Tuning a helical minibinder against guanylate kinase

The starting design is a 93-residue minibinder that lays its first and third helices against a mostly helical patch of guanylate kinase from Bacillota, the enzyme that phosphorylates GMP to GDP. All the structures and binding outcomes described here come from computational prediction, and none has been measured.

Target sequence: MNRKGILFVISGPSGVGKGTLKKALLDQTKDLNLSISATTRPARLGEVHGQHYFFVDQAKFREMIEQDAFLEWAQVYSNLYGTPRGFVLNHLQQGRDVLLEIDIQGALQVKEKMPSGVFIFIYPPNLEELAFRLVSRGQDSQDSIEARLAACENELKHIDYYDYLVVNDKIDRALQKITAIIIAERCKIKNLNMR

Starting binder: EELTALQREVREVRVQAEIVVRFARVLGADDPDIQEDADEAGDILKGIAEAAEEAGGDDEDYFENDDPNNPFLVEARRIIRRGLRRLDRKILR

Predicted complex (target, then binder):
């Protein structure tokens, strides 16, 4: 079927679930492609340029920033990461959907540049379960737990910028909901190349 | 380092209370019941900190004895669970 490609953006609190959902979606959803990020960190053993990341040096990355070549970018520790606009648009123009998993700060940048994207927020089953997951992962230190709480609070502050909320109570149910969203968005008249 | 079951429970109670306090600001600013829950959760956090100061250190060390029916923790869990459920209803239902 001849249609426009759709950008799907997924965010949510850190924890088990987003990575698993992303992998399952890519495995079982036709014409859905993972966004490949650019990074300034060196490739690790087994990583391939253009498959895992577009590996660039800092000078090239900054040049791309100046040329407005990113939908979003951020510094993570000593390295830069960004979503190349050209890669995403090229897929969308071919009628292929793109899945992008990013935090709220990246999602806000993308929403400003591509408001036609579909923004999905993954939420825990309830706040008691969120607390349990934070304690289990943050048994290392009080400061680590505090950082994770602050991150969760910040993401929830901007939840109204998202189009859909999906509760990840069970991976099967969450997958069904996200798949339903993808199918519904593919059916929208504005996304069809009607002649 | 391994924590006792009670020490893990105190840590979880503390994190749950923090969620109630913090998320009330963002998700329940216009809801007086949610704000009251946040005030009570804040009092629980103060109670944990004061108990830890009396014990000379770690919040978890205050509750080292094996009293599963510690009156403070029983009441804290009740108050905090109510706050978490009210926030959940505000957001999800």
């Amino acid at each position: 079927m001849n249609r426009k490609g759709i950008l799907f953006v997924i965010s949510g609190p850190s924890g088990v679930g987003k990575g698993t959902l992303k992998k399952a979606l890519l495995d079982q959803t036709k014409d859905l492609n993972l966004s490949i990020s650019a990074t300034t960190r060196p490739a690790r053993l087994g990583e391939v340029h253009g498959q895992h990341y577009f590996f660039v040096d800092q000078a090239k990355f900054r040049e791309m920033i100046e040329q407005d070549a990113f939908l979003e970018w951020a510094q993570v520790y000593s390295n830069l990461y960004g979503t190349p606009r050209g890669f995403v648009l090229n897929h969308l123009q071919q009628g292929r959907d793109v899945l992008l998993e990013i935090d709220i700060q990246g999602a806000l940048q993308v929403k400003e540049k591509m408001p036609s994207g579909v923004f999905i927020f993954i939420y825990p089953p309830n706040l008691e379960e969120l607390a349990f997951r934070l304690v289990s992962r943050g048994q290392d230190s009080q400061d680590s737990i505090e950082a994770r709480l602050a991150a969760c609070e910040n993401e929830l502050k901007h939840i109204d910028y998202y189009d859909y909320l999906v509760v990840n109570d069970k991976i099967d149910r969450a997958l069904q909901k996200i798949t339903a969203i993808i199918i519904a968005e593919r059916c929208k008249i504005k996304n069809l190349n009607m002649r | 380092e391994e924590l006792t079951a009670l020490q893990r429970e105190v840590r979880e109670v503390r994190v749950q209370a923090e969620i109630v306090v913090r998320f009330a600001r963002v998700l329940g600013a216009d809801d007086p019941d949610i704000q009251e829950d946040a005030d009570e959760a804040g009092d629980i956090l103060k109670g944990i900190a004061e108990a830890a100061e009396e014990a000379g250190g770690d919040d978890e060390d205050y509750f080292e004895n094996d009293d599963p029916n510690n009156p403070f923790l029983v009441e804290a869990r009740r108050i905090i669970r109510r706050g978490l459920r009210r926030l959940d209803r505000k957001i999800l239902r």

On the binder's helix 1, V15, I19 and F23 cover a nonpolar stretch of the target that includes L127, L130, A131, L134 and L149, while R22 forms salt bridges with the target's E146 and E153. On helix 3, R81 pairs with the target's E128, D88 hydrogen-bonds to the backbone of its L127, and I91 rests on its Y123. Each trial mutates the binder and is compared with the parent sequence, the best design up to that point.

Trial 1, R25G, is predicted to be neutral. The arginine on helix 1 only grazes the target's E153, and glycine makes no lasting contact. Despite the opposite charges, that pairing seems to contribute little. The parent sequence stays.

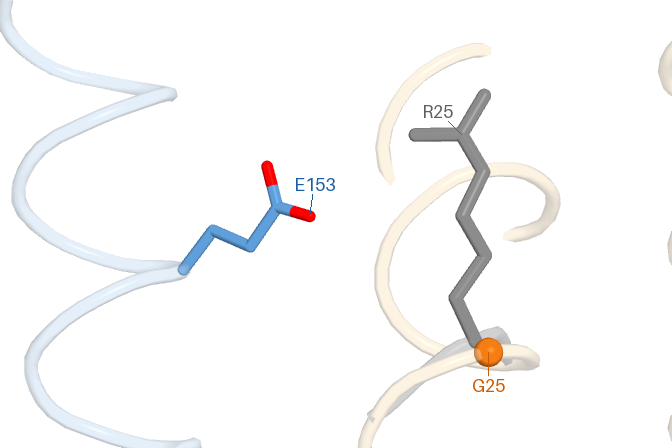
R25G beside the target's E153, with the old side chain in gray, the new one in orange and target residues in blue. Throughout, dashed lines are the polar contacts of just the one model drawn; the text follows the consensus of the predictions, so the two can differ.

With F23W in trial 2, the modelled interface deteriorates sharply. F23 sits on helix 1 among the target's L127, L130, C152, E153 and L156, whereas the tryptophan variant cannot be placed on the target with confidence. The larger double ring probably does not fit this space, and phenylalanine is retained.

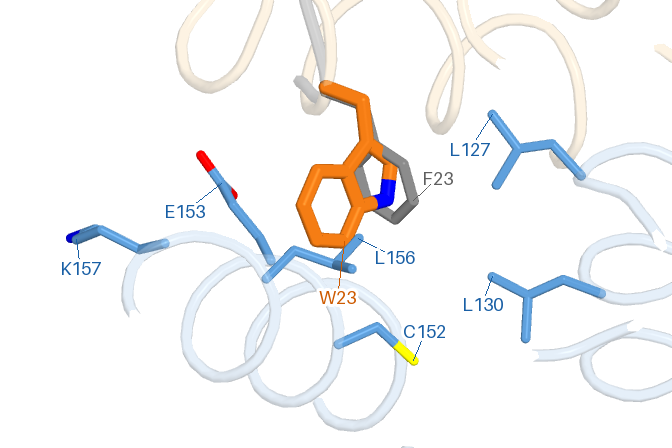
F23W laid onto the parent sequence's pose, among the target's L127, L130, C152, E153, L156 and K157.

Trial 3 makes V26I, and the modelled interaction gets stronger. Valine, a turn beyond F23, touches only the target's K157, while isoleucine also reaches E153 and L156. The extra carbon likely extends the nonpolar packing, since even charged residues offer greasy stems to lean on. Nearby, the binder's R22 gains contact with the target's L149, and its E18 no longer lies close to the like-charged E146. V26I enters the parent sequence.

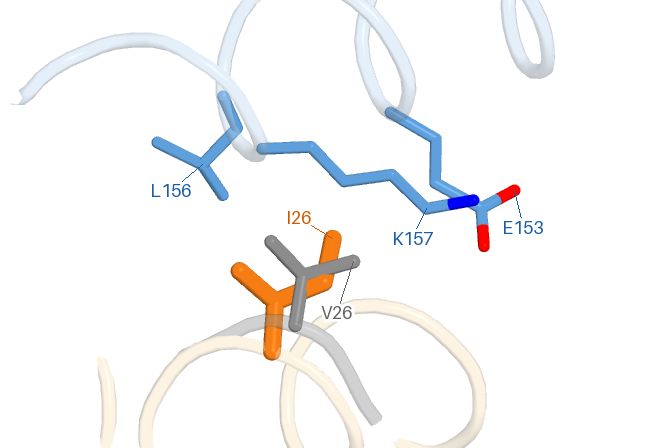
V26I with the target's E153, L156 and K157.

In trial 4, L84Y scores below the parent sequence. Leucine on helix 3 lies against the target's E128. Tyrosine keeps that contact and adds L127, but the binder's V15 loses touch with the target's A131. One reading is that the bulky ring disturbs the seating of helix 1. Leucine stays.

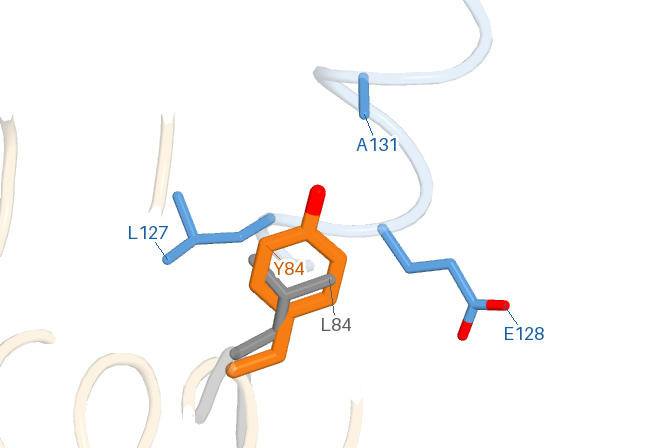
L84Y with the target's L127, E128 and A131.

E12L, in trial 5, is predicted to be beneficial. In the current model, this helix 1 glutamate lies on the target's F132. Leucine settles against A131 instead, and the binder's L84 now reaches the target's L127. An uncharged side chain plausibly suits this nonpolar surface better than a carboxylate, which is costly to shield from water. E12L is carried forward.

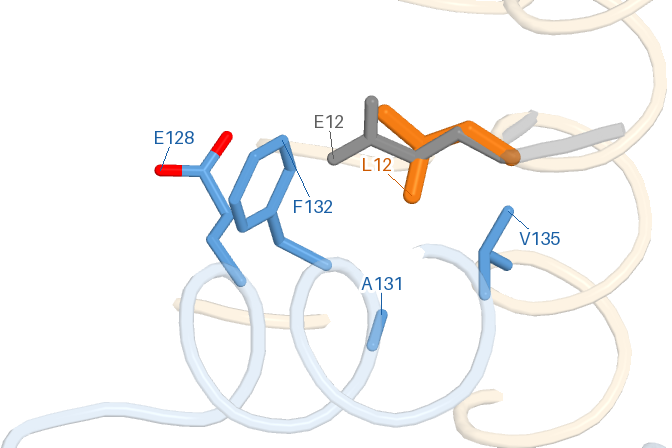
E12L with the target's E128, A131, F132 and V135.

Trial 6 combines R11H+R22Q+D88F, and the variant scores far below the parent sequence, with no reliable bound arrangement. Before the change, R11 touches the target's V135 and I145 and hydrogen-bonds to the backbone of D140. R22 bridges to the target's E146 and E153, and D88 bonds to the backbone of L127. The new side chains are poorly equipped to reproduce these polar links, but the loss cannot be assigned to any single mutation. All three are discarded.

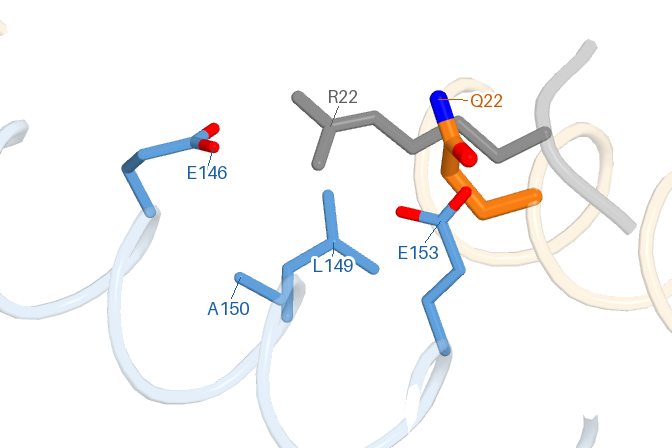
R22Q laid onto the parent sequence's pose, near the target's E146, L149, A150 and E153.

Trial 7 returns to L84Y, now with L12 in place, and the modelled interaction gets much weaker. Leucine already touches the target's L127 and E128, so tyrosine finds no new partner, although the binder's L12 picks up the target's V135. These contacts do not explain the size of the drop. Tyrosine has fared worse in both backgrounds, and the parent sequence keeps leucine.

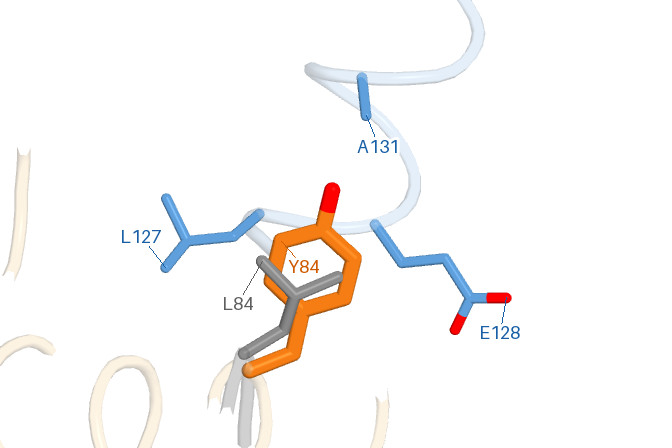
L84Y in the L12 background, with the target's L127, E128 and A131.

Q16E leaves the modelled interface about as good as before in trial 8. Glutamine on helix 1 just brushes the target's E128 and A131. Glutamate puts a negative charge near E128, and the binder's F23 loses contact with the target's C152. Any repulsion appears mild, perhaps because the side chain remains exposed to water. The mutation is not kept.

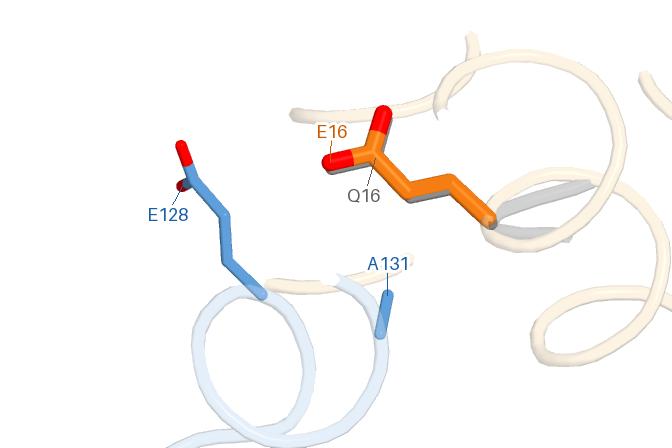
Q16E with the target's E128 and A131.

In trial 9, I26W scores level with the parent sequence. Tryptophan covers the target's E153, L156 and K157, as isoleucine does, and adds a hydrogen bond to E153. The binder's I91 also gains the target's L127. However, F23 loses the target's L130 and C152, while the binder's E18 leaves L149 and again approaches the negative E146. Gains and losses may cancel, and isoleucine remains.

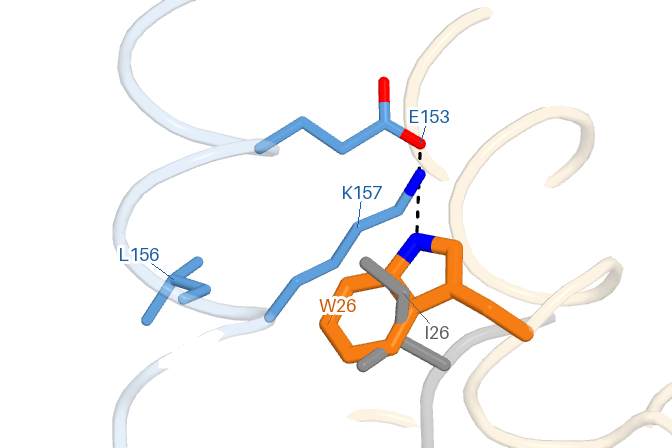
I26W with the target's E153, L156 and K157.

Trial 10, D88L, is predicted to be strongly deleterious. Aspartate on helix 3 sits against the target's N126 and L127 and accepts a hydrogen bond from the L127 backbone. With leucine, the model finds no dependable binding position. Leucine is similar in size but cannot make that bond, which suggests that this polar link anchors the helix. Phenylalanine cannot make it either, so D88F might have been enough to undo trial 6. D88 is retained.

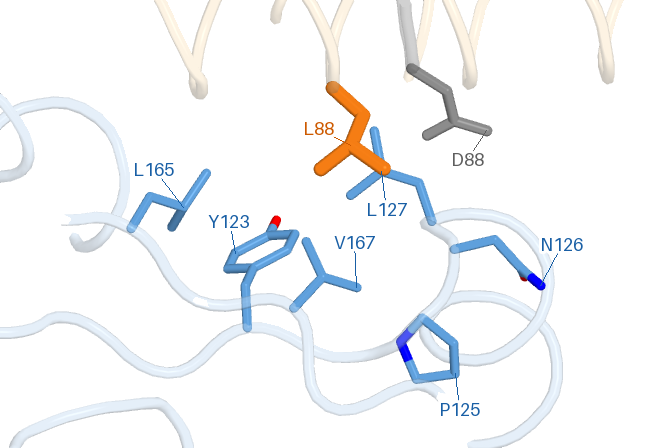
D88L with the target's Y123, P125, N126, L127, L165 and V167.

With Q16M+P71E+I91F in trial 11, the modelled interface improves. Methionine lies against the target's E128 and A131, which glutamine only skimmed. Phenylalanine keeps isoleucine's contact with the target's Y123 and extends to L156 and L165, and the binder's I19 gains the target's L130. Position 71, on helix 3, has no stable contact before or after. Wider nonpolar coverage is a likely explanation, though no mutation is tested alone. All three join the parent sequence.

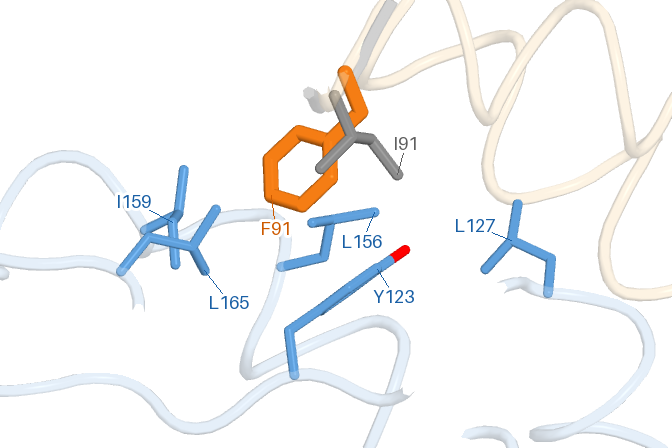
I91F with the target's Y123, L127, L156, I159 and L165.

Trial 12 introduces E2P and scores about the same as the parent sequence. The position lies in a loop at the binder's N-terminus, where neither glutamate nor proline holds a contact with the target. The mutation is dropped.

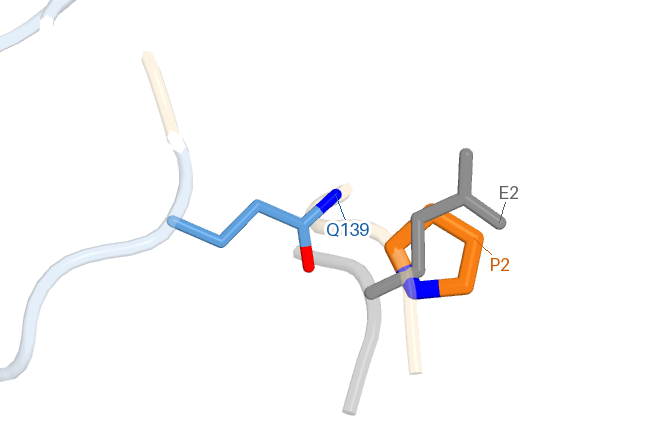
E2P with the target's Q139.

For F63V in trial 13, the modelled interaction is essentially unchanged. This binder loop residue does not engage the target in either form, so shrinking it presumably removes nothing from the interface. Phenylalanine stays.

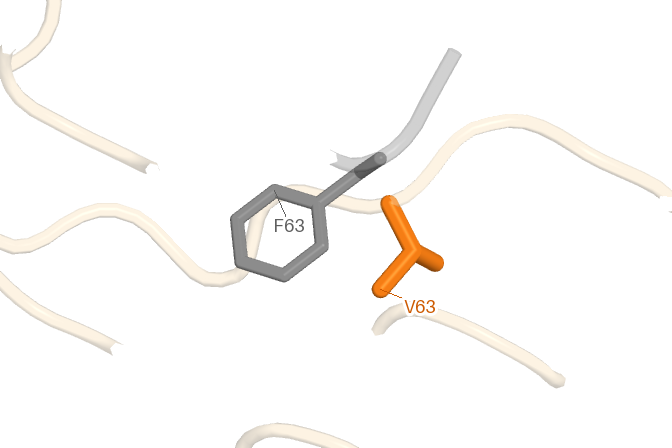
F63V, with no target residue near enough to draw.

G42R, in trial 14, is predicted to be neutral. It sits on the binder's helix 2, where even a long arginine finds no persistent partner on the target. The parent sequence is unchanged.

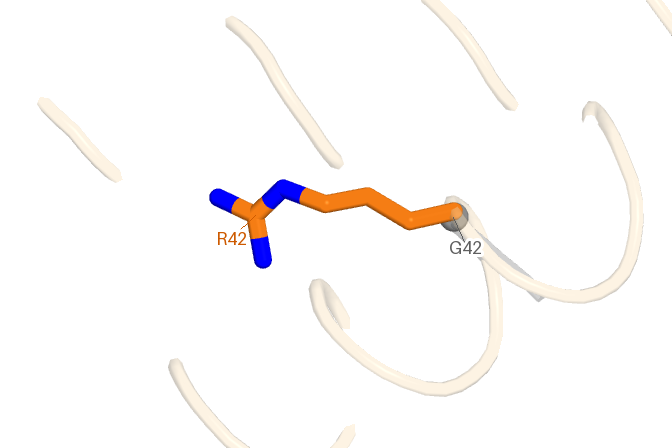
G42R, with no target residue in drawing range.

Trial 15 makes F23I, and the modelled interface deteriorates. Isoleucine holds on to the target's L156 but gives up L127, L130, C152 and E153, and the binder's L27 loses L156. Taken with F23W, this suggests a closely fitted site that isoleucine underfills and tryptophan overcrowds. F23 stays.

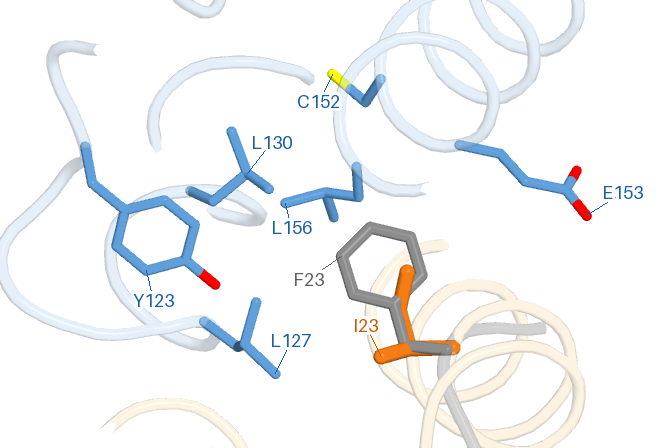
F23I with the target's Y123, L127, L130, C152, E153 and L156.

The best design is the one from trial 11, carrying E12L+Q16M+V26I+P71E+I91F. It scores far above the starting design, and its interface is predicted with confidence.

Final binder: EELTALQREVRLVRVMAEIVVRFARILGADDPDIQEDADEAGDILKGIAEAAEEAGGDDEDYFENDDPNNEFLVEARRIIRRGLRRLDRKFLR

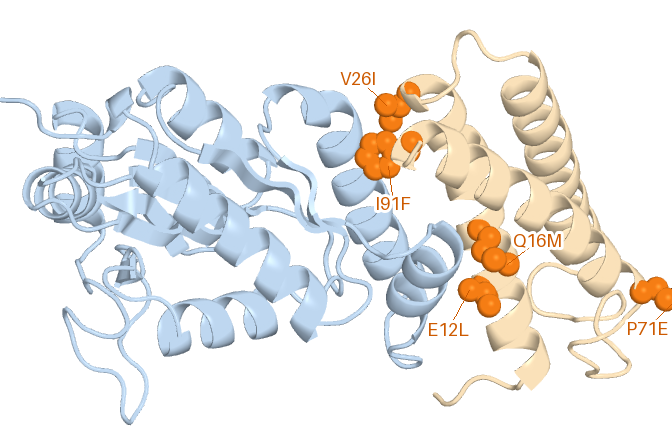
The final complex, with the target in pale blue, the binder in pale orange and the side chains that differ from the start as orange spheres.

For this target, the predictions favor a nonpolar binder face centred on F23, with V15 and I19 alongside and L84 and L87 covering the target's L127 from helix 3. They favor extending that face with leucine at binder position 12 and isoleucine at 26, where tryptophan brings no further benefit. Methionine at 16 and phenylalanine at 91 are supported only as part of a group that includes P71E.

Among the binder's polar residues, the clearest case is for keeping D88 bonded to the target's L127 backbone. R11 at the target's D140 backbone, R22 at E146 and E153, and R81 at E128 also feature in the final model, though none is tested alone. The predictions argue against tryptophan or isoleucine at binder position 23, tyrosine at 84 and a nonpolar residue at 88, while the mutations tried at 2, 25, 42 and 63 make little difference.